The target was a BrnT family toxin from Pseudomonadota, possibly a single domain of the protein.

Target sequence: MELEYDPNKRDKTLTERGLDFARAVEVFAGHHFTLEDTREEYVESRYITVGTLDGRMIVMVWTPRGEARRIISMRKANDREQARYAHRLG

Starting nanobody (VHH) binder, numbered sequentially along the chain: QVKLEESGGGLVQAGGSLRLSCAASGRTSSIPLMGWFRQTPGKERELVAAIAWNEPLTHYADSVKGRFTISRDNAKSTVYLQMNSLKPEDTAVYYCAAKLYGEPGYYWGPGTQVTVSS

Folding the sequences together gives this model.
């Protein structure tokens, strides 16, 4: 199973947020949890993974693509999310 | 502590193949992620490939996809990089890296030179 992503989105997110989609492998390898994203009826399944990168809580949205995980977005958790989810990451 | 030892580097002609190995010793049960980085003079280390220990997840730099394959042998605490269809631009020092639970940053091996001649 591999990671994949749109190179343009990767570059934009890195420039605007300082977060590199390529480092998603570190988030998945560390302590994390995943929820199915049911906010809308998407054409394909979407998942939300909350984990850490360099000690900071990160929220990633991704979708299965065959044997790959396609990263759609990556961002820092806001204050509300940090308060709500901190105990689930240890 | 974790100790990483690389092997398998060397000189090869363009189009050829090499297989790098990295054996981990010490606190190996604490390693959720291992991988390979490479560095050319004047540039920062760049990720080449990574493999998670506890789930079947790999990642490759775009420049090596389809040519390089990362794999692991859990019994030997060893990770491998099979490098096929080598190009002169693959010439670099290749470093094994390990990320441990609860620790910032990577542990690094001493590096092994790969040189691809035309």
């Amino acid at each position: 199973m591999e990671l994949e992503y749109d190179p343009n989105k990767r570059d934009k997110t890195l420039t605007e947020r300082g977060l590199d989609f390529a480092r998603a492998v570190e988030v998945f390898a560390g302590h994390h949890f995943t929820l199915e994203d049911t906010r809308e009826e998407y054409v394909e399944s979407r998942y939300i993974t909350v984990g850490t990168l360099d000690g900071r809580m990160i929220v990633m949205v991704w979708t299965p693509r065959g044997e790959a995980r396609r990263i759609i977005s990556m961002r820092k958790a806001n204050d509300r999310e940090q308060a709500r989810y901190a105990h689930r990451l240890g | 502590q974790v100790k990483l030892e690389e092997s398998g580097g060397g000189l090869v002609q363009a189009g050829g193949s090499l297989r790098l190995s990295c054996a981990a010793s010490g606190r190996t049960s604490s390693i959720p992620l291992m991988g390979w980085f490479r560095q050319t003079p004047g540039k920062e280390r760049e990720l080449v490939a990574a493999i998670a220990w506890n789930e079947p997840l790999t990642h490759y730099a775009d420049s090596v996809k389809g040519r390089f394959t990362i794999s692991r042998d859990n019994a030997k605490s060893t990770v491998y990089l099979q490098m096929n269809s080598l190009k002169p631009e693959d010439t670099a020092v290749y470093y094994c890296a390990a990320k441990l639970y609860g620790e910032p940053g990577y542990y690094w091996g001493p590096g092994t030179q790969v040189t691809v001649s035309s």

All structures and outcomes below were predicted by computer, and none was tested experimentally.

The first design, Tyr101Leu + Pro104Ile in the binder's CDR3, was predicted to bind more tightly than the starting nanobody. Leu101 lay against target Gly30 and His31, as the tyrosine had, while Ile104 reached target Asp54, where the proline had made no lasting contact. Elsewhere, binder Ala52 met target Ala29 and binder Glu55 gained a hydrogen bond to target His32, although the Pro56 backbone bond to target Met1 and the His59 contact with target Val25 were lost. Added packing may have helped, but the two changes were not tested separately. Both were carried forward in the current lead.

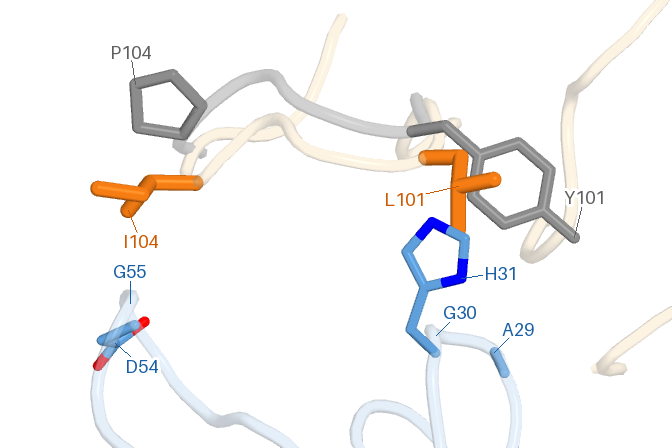
Tyr101Leu + Pro104Ile near target Gly30, His31 and Asp54, with old side chains in gray, new ones in orange and target residues in blue. Dashes in these pictures mark polar contacts in a single prediction; some don't hold up in repeat predictions, and the text doesn't count them.

With Pro32Trp + Leu57Tyr, predicted affinity fell sharply. In the current lead, CDR1 Pro32 rested on target Ala29, and CDR2 Leu57 packed against target Met1, Glu2, Val25 and Phe28. The variant could not be placed reliably on the target. Either aromatic ring may have been too bulky for its site, and neither change was kept.

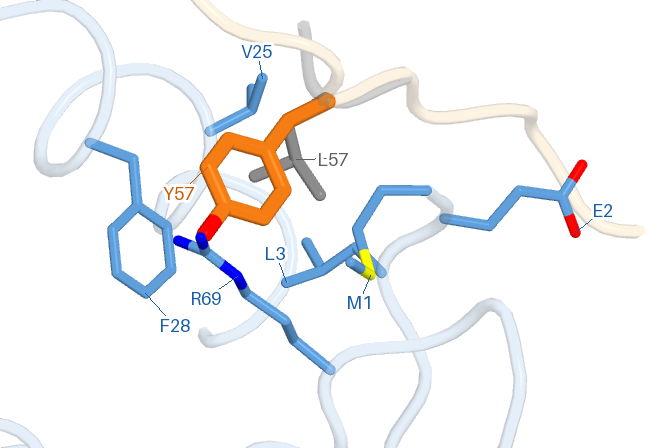
Leu57Tyr, overlaid on the earlier design's pose, near target Met1, Val25 and Phe28.

Glu55Arg in CDR2 was expected to reduce affinity greatly. The binder's glutamate had formed a salt bridge with target Arg69 and a hydrogen bond with target His32, whereas the arginine variant had no dependable binding geometry. Reversing the charge probably replaced attraction to Arg69 with repulsion.

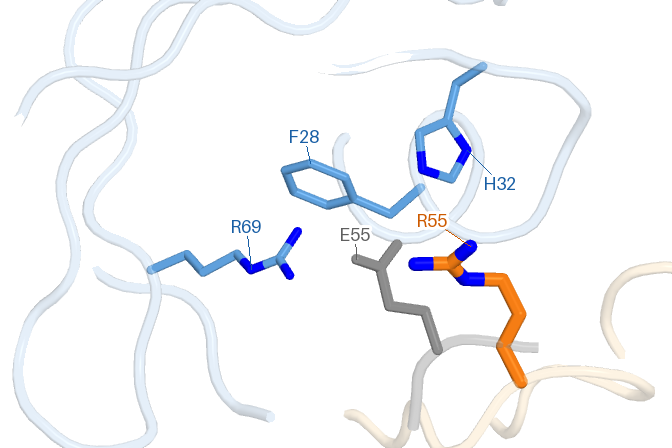
Glu55Arg with target Phe28, His32 and Arg69.

Pro32Asp was predicted to be very harmful. Binder Pro32 had packed on target Ala29, and with aspartate there the complex became uncertain. Alanine offers no partner for a charge, so the cost of stripping water from a carboxylate may have gone unpaid.

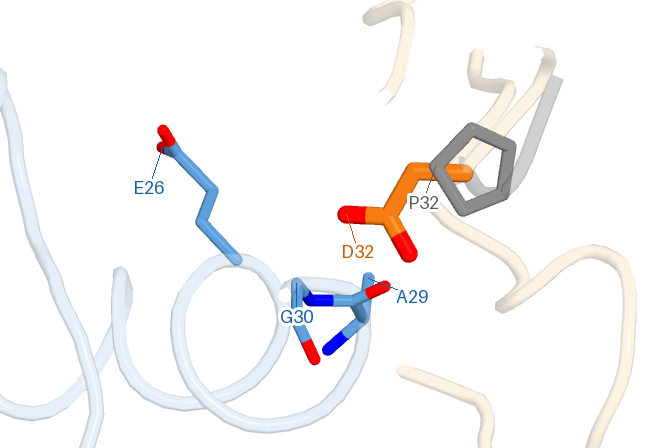
Pro32Asp, overlaid on the earlier design's pose, near target Glu26, Ala29 and Gly30.

Predicted affinity also fell with Glu55Thr. The short, neutral binder threonine only grazed target Arg69, giving up both the salt bridge and the hydrogen bond to target His32. Binder Pro56 recovered its backbone bond to target Met1, but this apparently did not make up for the missing charge pair.

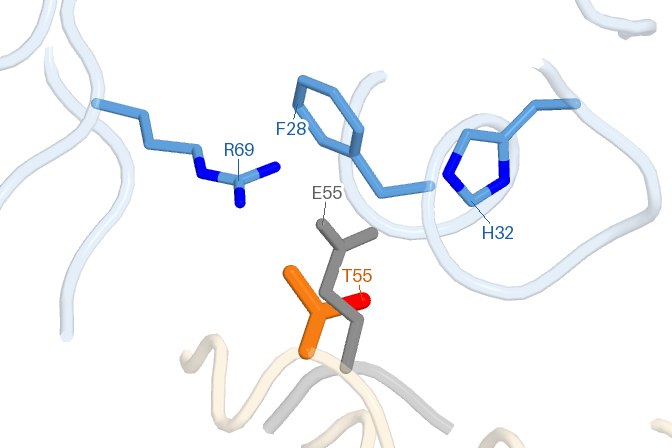
Glu55Thr with target Phe28, His32 and Arg69.

The Leu57Trp design was far inferior to the current lead by the score. Binder Leu57 had fitted among target Met1, Glu2, Val25 and Phe28, but tryptophan yielded no trustworthy arrangement of the two proteins. Since both residues are hydrophobic, the size and rigidity of the indole were the likelier problem.

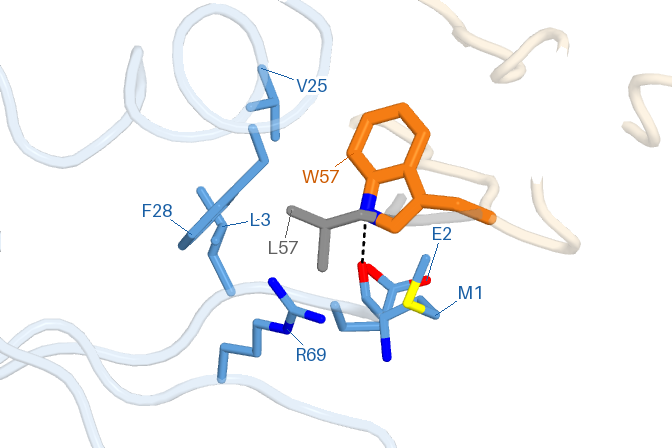
Leu57Trp with target Met1, Leu3, Val25 and Phe28.

Leu57Met left predicted affinity about the same. Methionine retained the leucine's contacts and also reached target Leu3 and Arg69, while neighboring binder Thr58 lost a hydrogen bond to the backbone of target Met1. A flexible, nonpolar chain of similar volume seemed to suit the site, but the wider contact brought no net gain, and leucine stayed.

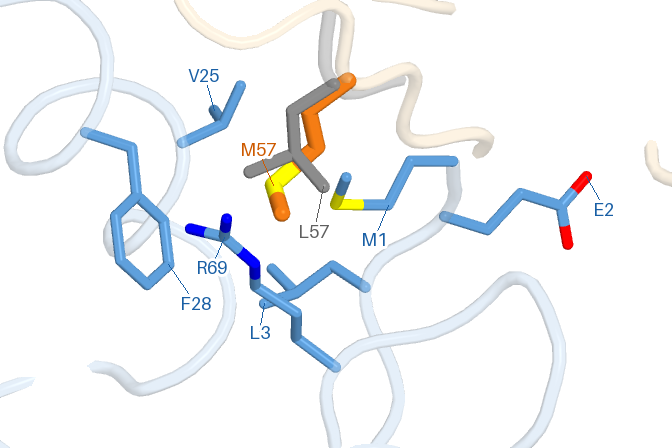
Leu57Met with target Met1, Leu3, Val25, Phe28 and Arg69.

Pro32Ser was predicted to bind much more tightly. Serine packed on target Ala29 just as proline had, so the local contact did not explain the gain. In CDR2, binder Pro56 regained its backbone bond to target Met1 and His59 again touched target Val25. Removing the proline ring may have let CDR1 relax and the binder settle more favorably. This design became the current lead.

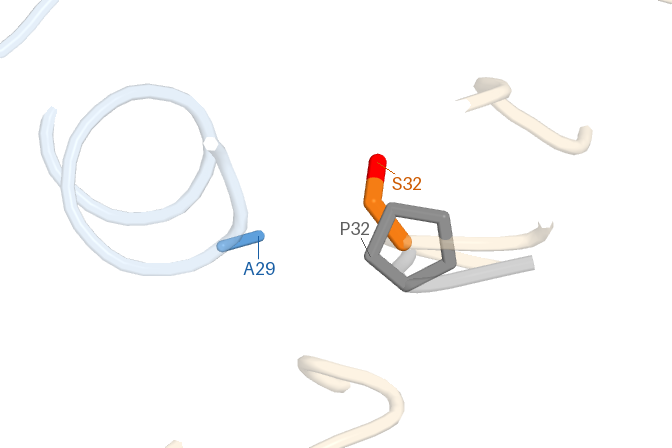
Pro32Ser beside target Ala29.

Leu33Val + Leu57Lys was expected to reduce affinity severely. In the current lead, CDR1 Leu33 covered Val25, Glu26 and Ala29 on a target helix, and binder Leu57 touched target Met1, Glu2, Val25, Phe28 and Arg69. The pair of changes left the binding mode unresolved. Valine may have been too short, or lysine may have been unwelcome on a largely nonpolar patch beside Arg69.

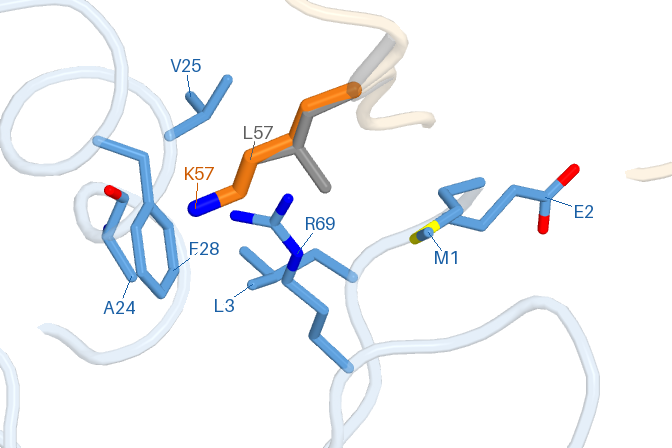
Leu57Lys, overlaid on the earlier design's pose, near target Val25, Phe28 and Arg69.

Glu55Asp was predicted to be harmless, though no improvement. The shorter acid still formed the salt bridge with target Arg69, and binder Leu57 added a contact with target Leu3. Negative charge thus appeared to matter more than exact length at this position. The current lead kept its glutamate.

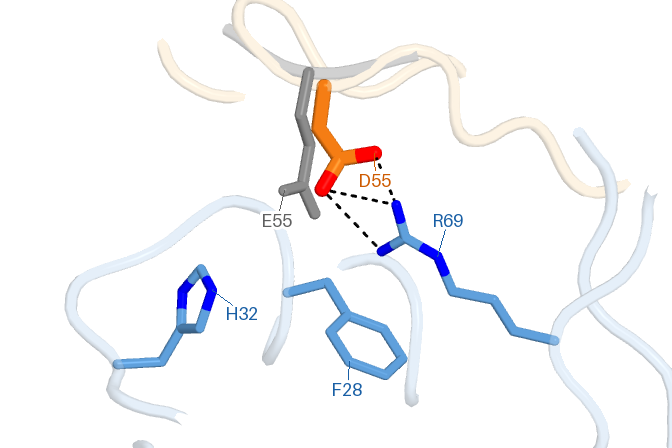
Glu55Asp with target Phe28, His32 and Arg69.

The Ser32Asn design was predicted to bind more weakly. Both binder residues packed on target Ala29, and the contacts offered no clear reason for the difference. Together with the proline and aspartate results, this suggested a preference for a very small, uncharged residue, and serine was retained.

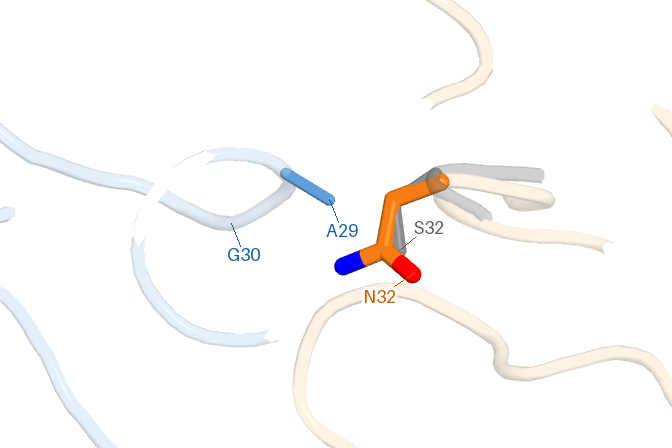
Ser32Asn with target Ala29 and Gly30.

Predicted affinity dropped steeply with Leu33Asn + Ala50Phe. Binder Leu33 had covered target Val25, Glu26 and Ala29, while Ala50 in CDR2 had only brushed target Val25. No credible complex emerged for the variant. Asparagine could have weakened the hydrophobic packing and phenylalanine could have crowded the helix, but their effects could not be separated.

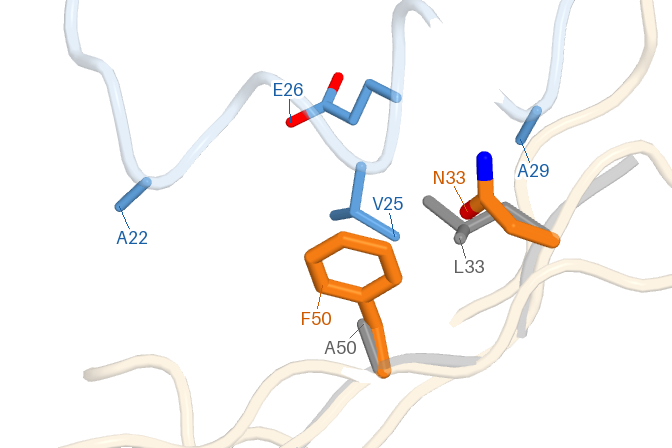
Leu33Asn + Ala50Phe, overlaid on the earlier design's pose, near target Ala22, Val25, Glu26 and Ala29.

Leu33Thr + Leu57Gly was far inferior by the score. The two binder leucines had shared target Val25, with Leu33 extending to target Ala29 and Leu57 to target Phe28 and the N terminus. Without them, the binder's position was poorly defined. Shrinking both side chains probably removed much of the nonpolar center of the interface, although the share of each was unknown.

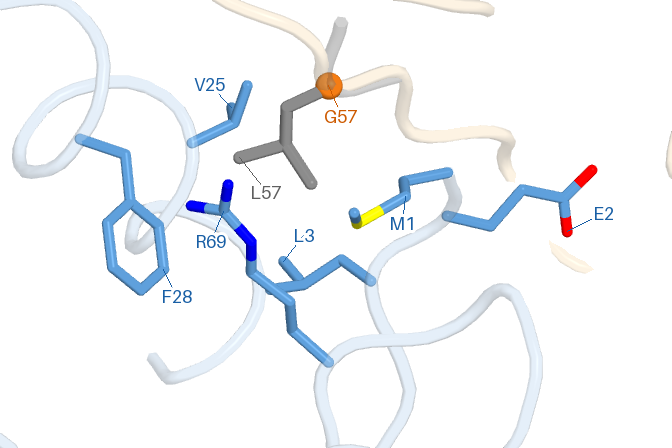
Leu57Gly, overlaid on the earlier design's pose, near target Met1, Val25 and Phe28.

Leu33Arg alone was predicted to be strongly harmful. Although the binder's leucine had touched the acidic target Glu26, arginine gave no reliable pose, let alone a convincing salt bridge. The site also included target Val25 and Ala29, which presumably favored a compact hydrophobic group over a long, charged one.

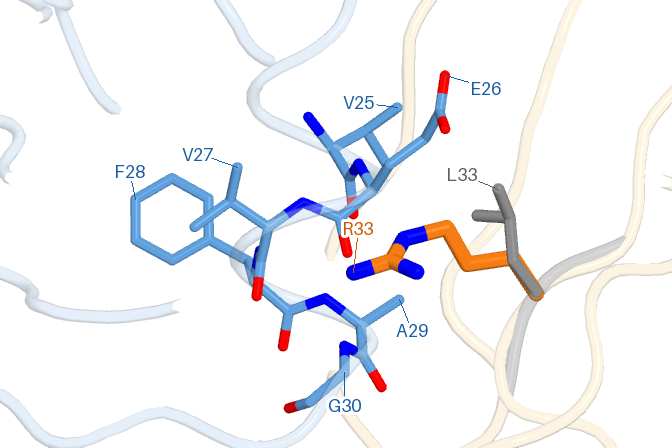
Leu33Arg, overlaid on the earlier design's pose, near target Val25, Glu26 and Ala29.

Thr58Pro in CDR2 was predicted to bind far more weakly. The threonine had paired its backbone with those of target Met1 and Leu3 and made a further hydrogen bond to the Met1 backbone. Proline, which has neither an amide hydrogen nor a hydroxyl, merely packed on Met1. Binder Leu33 also lost target Glu26, and Leu57 lost target Val25. New contacts from binder Asn54 to the target Phe28 backbone and from Leu57 to target Leu3 seemed a poor substitute for the strand-like pairing.

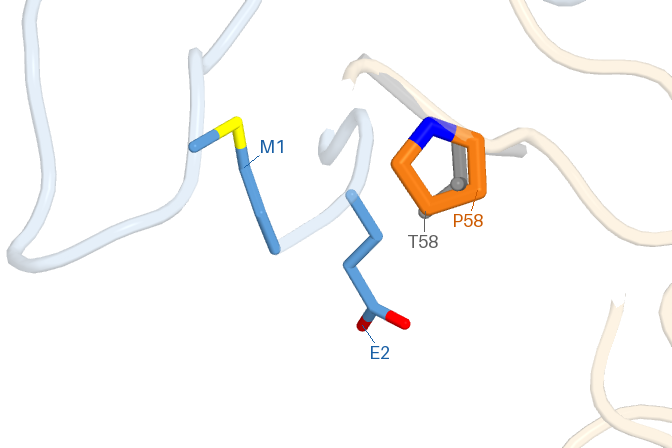
Thr58Pro with target Met1 and Glu2.

Ala52Leu in CDR2 was expected to enhance affinity. Alanine had touched only target Ala29, whereas leucine also reached target Phe28, plausibly burying more nonpolar surface. Binder Ser32 gained a hydrogen bond to the target Ala29 backbone, and binder Lys99 no longer sat close to the like-charged target Arg23. Binder Leu57 and His59 both lost contact with target Val25, but the balance was favorable, and the change joined the current lead.

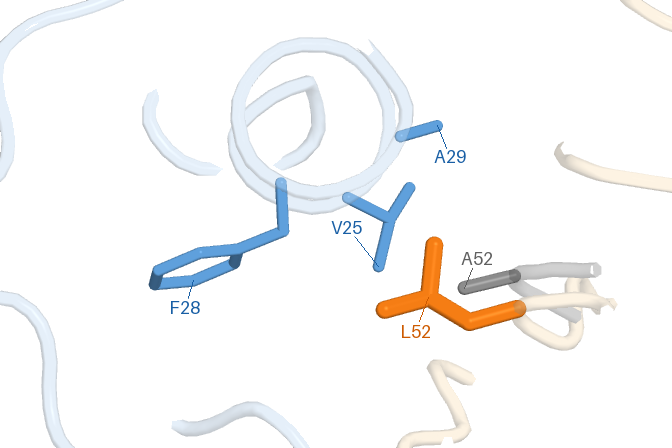
Ala52Leu with target Val25, Phe28 and Ala29.

With Leu57Glu, predicted affinity fell a long way. Binder Leu57 had packed on target Met1, Glu2, Phe28 and Arg69, and the glutamate variant could not be positioned with any certainty. Despite the nearby arginine, a carboxylate was probably ill suited to lying against methionine and phenylalanine and close to target Glu2.

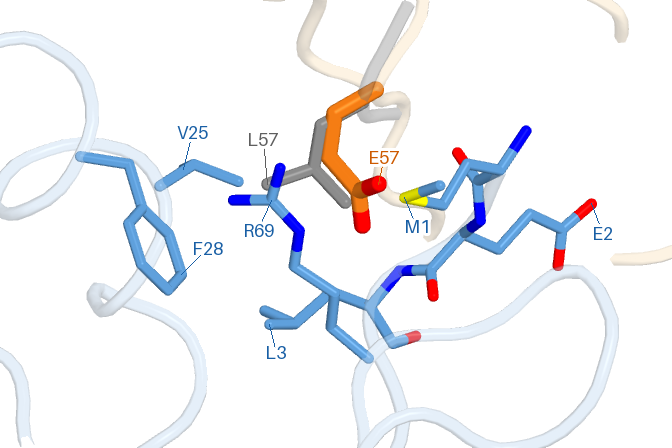
Leu57Glu, overlaid on the earlier design's pose, near target Met1, Glu2, Phe28 and Arg69.

Glu55Trp was expected to reduce affinity substantially. The salt bridge to target Arg69 disappeared, the tryptophan found no consistent partner on the target, and binder Leu57 lost its own contact with Arg69. An aromatic ring can stack on arginine, but here it apparently could not replace the acid.

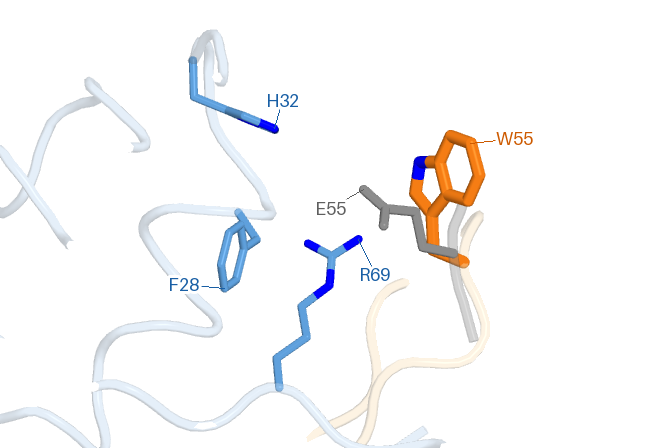
Glu55Trp with target Phe28, His32 and Arg69.

Leu57Tyr, this time on its own, was predicted to bind more weakly than the current lead. Tyrosine kept the contacts with target Met1 and Arg69, added target Leu3 and hydrogen-bonded to Arg69, but gave up target Glu2 and Phe28. Binder Pro56 gained packing on target Met1, while His59 lost target Leu3. As with tryptophan, a rigid ring seemed to fit less well than an aliphatic chain, even with a new hydrogen bond, so leucine remained.

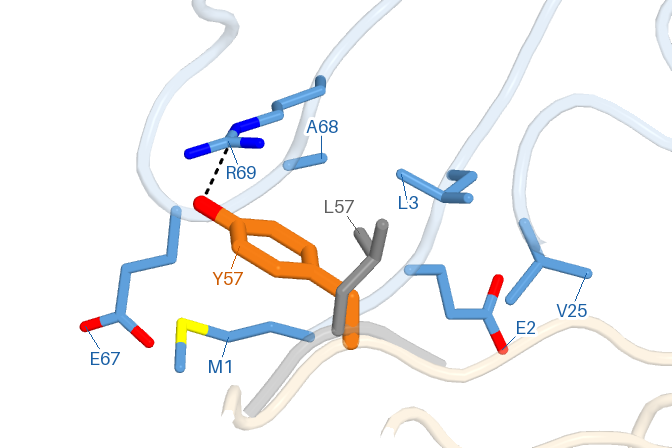
Leu57Tyr with target Met1, Leu3, Val25 and Arg69.

The best design overall carried Pro32Ser + Ala52Leu + Tyr101Leu + Pro104Ile. It had a confidently modelled interface and was predicted to bind much more tightly than the starting nanobody.

Its sequence was: QVKLEESGGGLVQAGGSLRLSCAASGRTSSISLMGWFRQTPGKERELVAAILWNEPLTHYADSVKGRFTISRDNAKSTVYLQMNSLKPEDTAVYYCAAKLLGEIGYYWGPGTQVTVSS

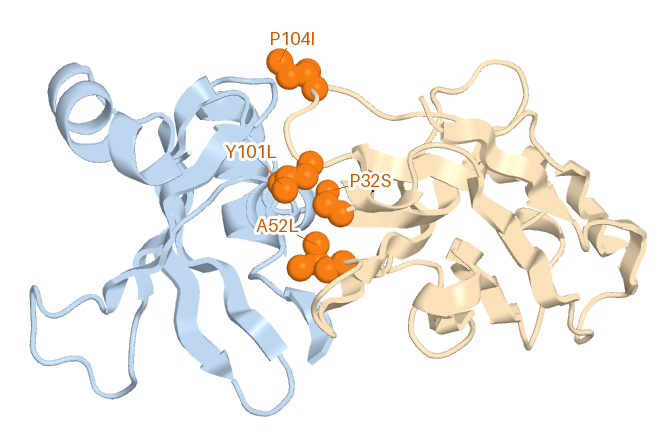
The whole final complex, with the target in pale blue, the binder in pale orange and the side chains that differ from the start as orange spheres.

The predictions favored a binder that covered the target's Val25, Phe28 and Ala29 with medium-sized aliphatic side chains. Leucines at binder positions 33, 52 and 57 filled this role, with methionine an equal alternative at 57. Two polar anchors accompanied them: an acid at binder position 55, either glutamate or aspartate, facing target Arg69, and a backbone at position 58 able to hydrogen-bond with target Met1 and Leu3. Beside target Ala29, a small, neutral serine was the preferred residue at binder position 32.

In CDR3, Leu101 against target Gly30 and His31 and Ile104 against target Asp54 and Gly55 were favored as a pair. Binder Lys99 and Tyr106 formed a salt bridge and a hydrogen bond with target Glu26, and binder His59 and Tyr60 added packing near the target's N terminus, though none of these four was varied. The predictions argued against aspartate or asparagine at binder position 32, arginine at 33, loss of the negative charge at 55, aromatic or acidic residues at 57, and proline at 58.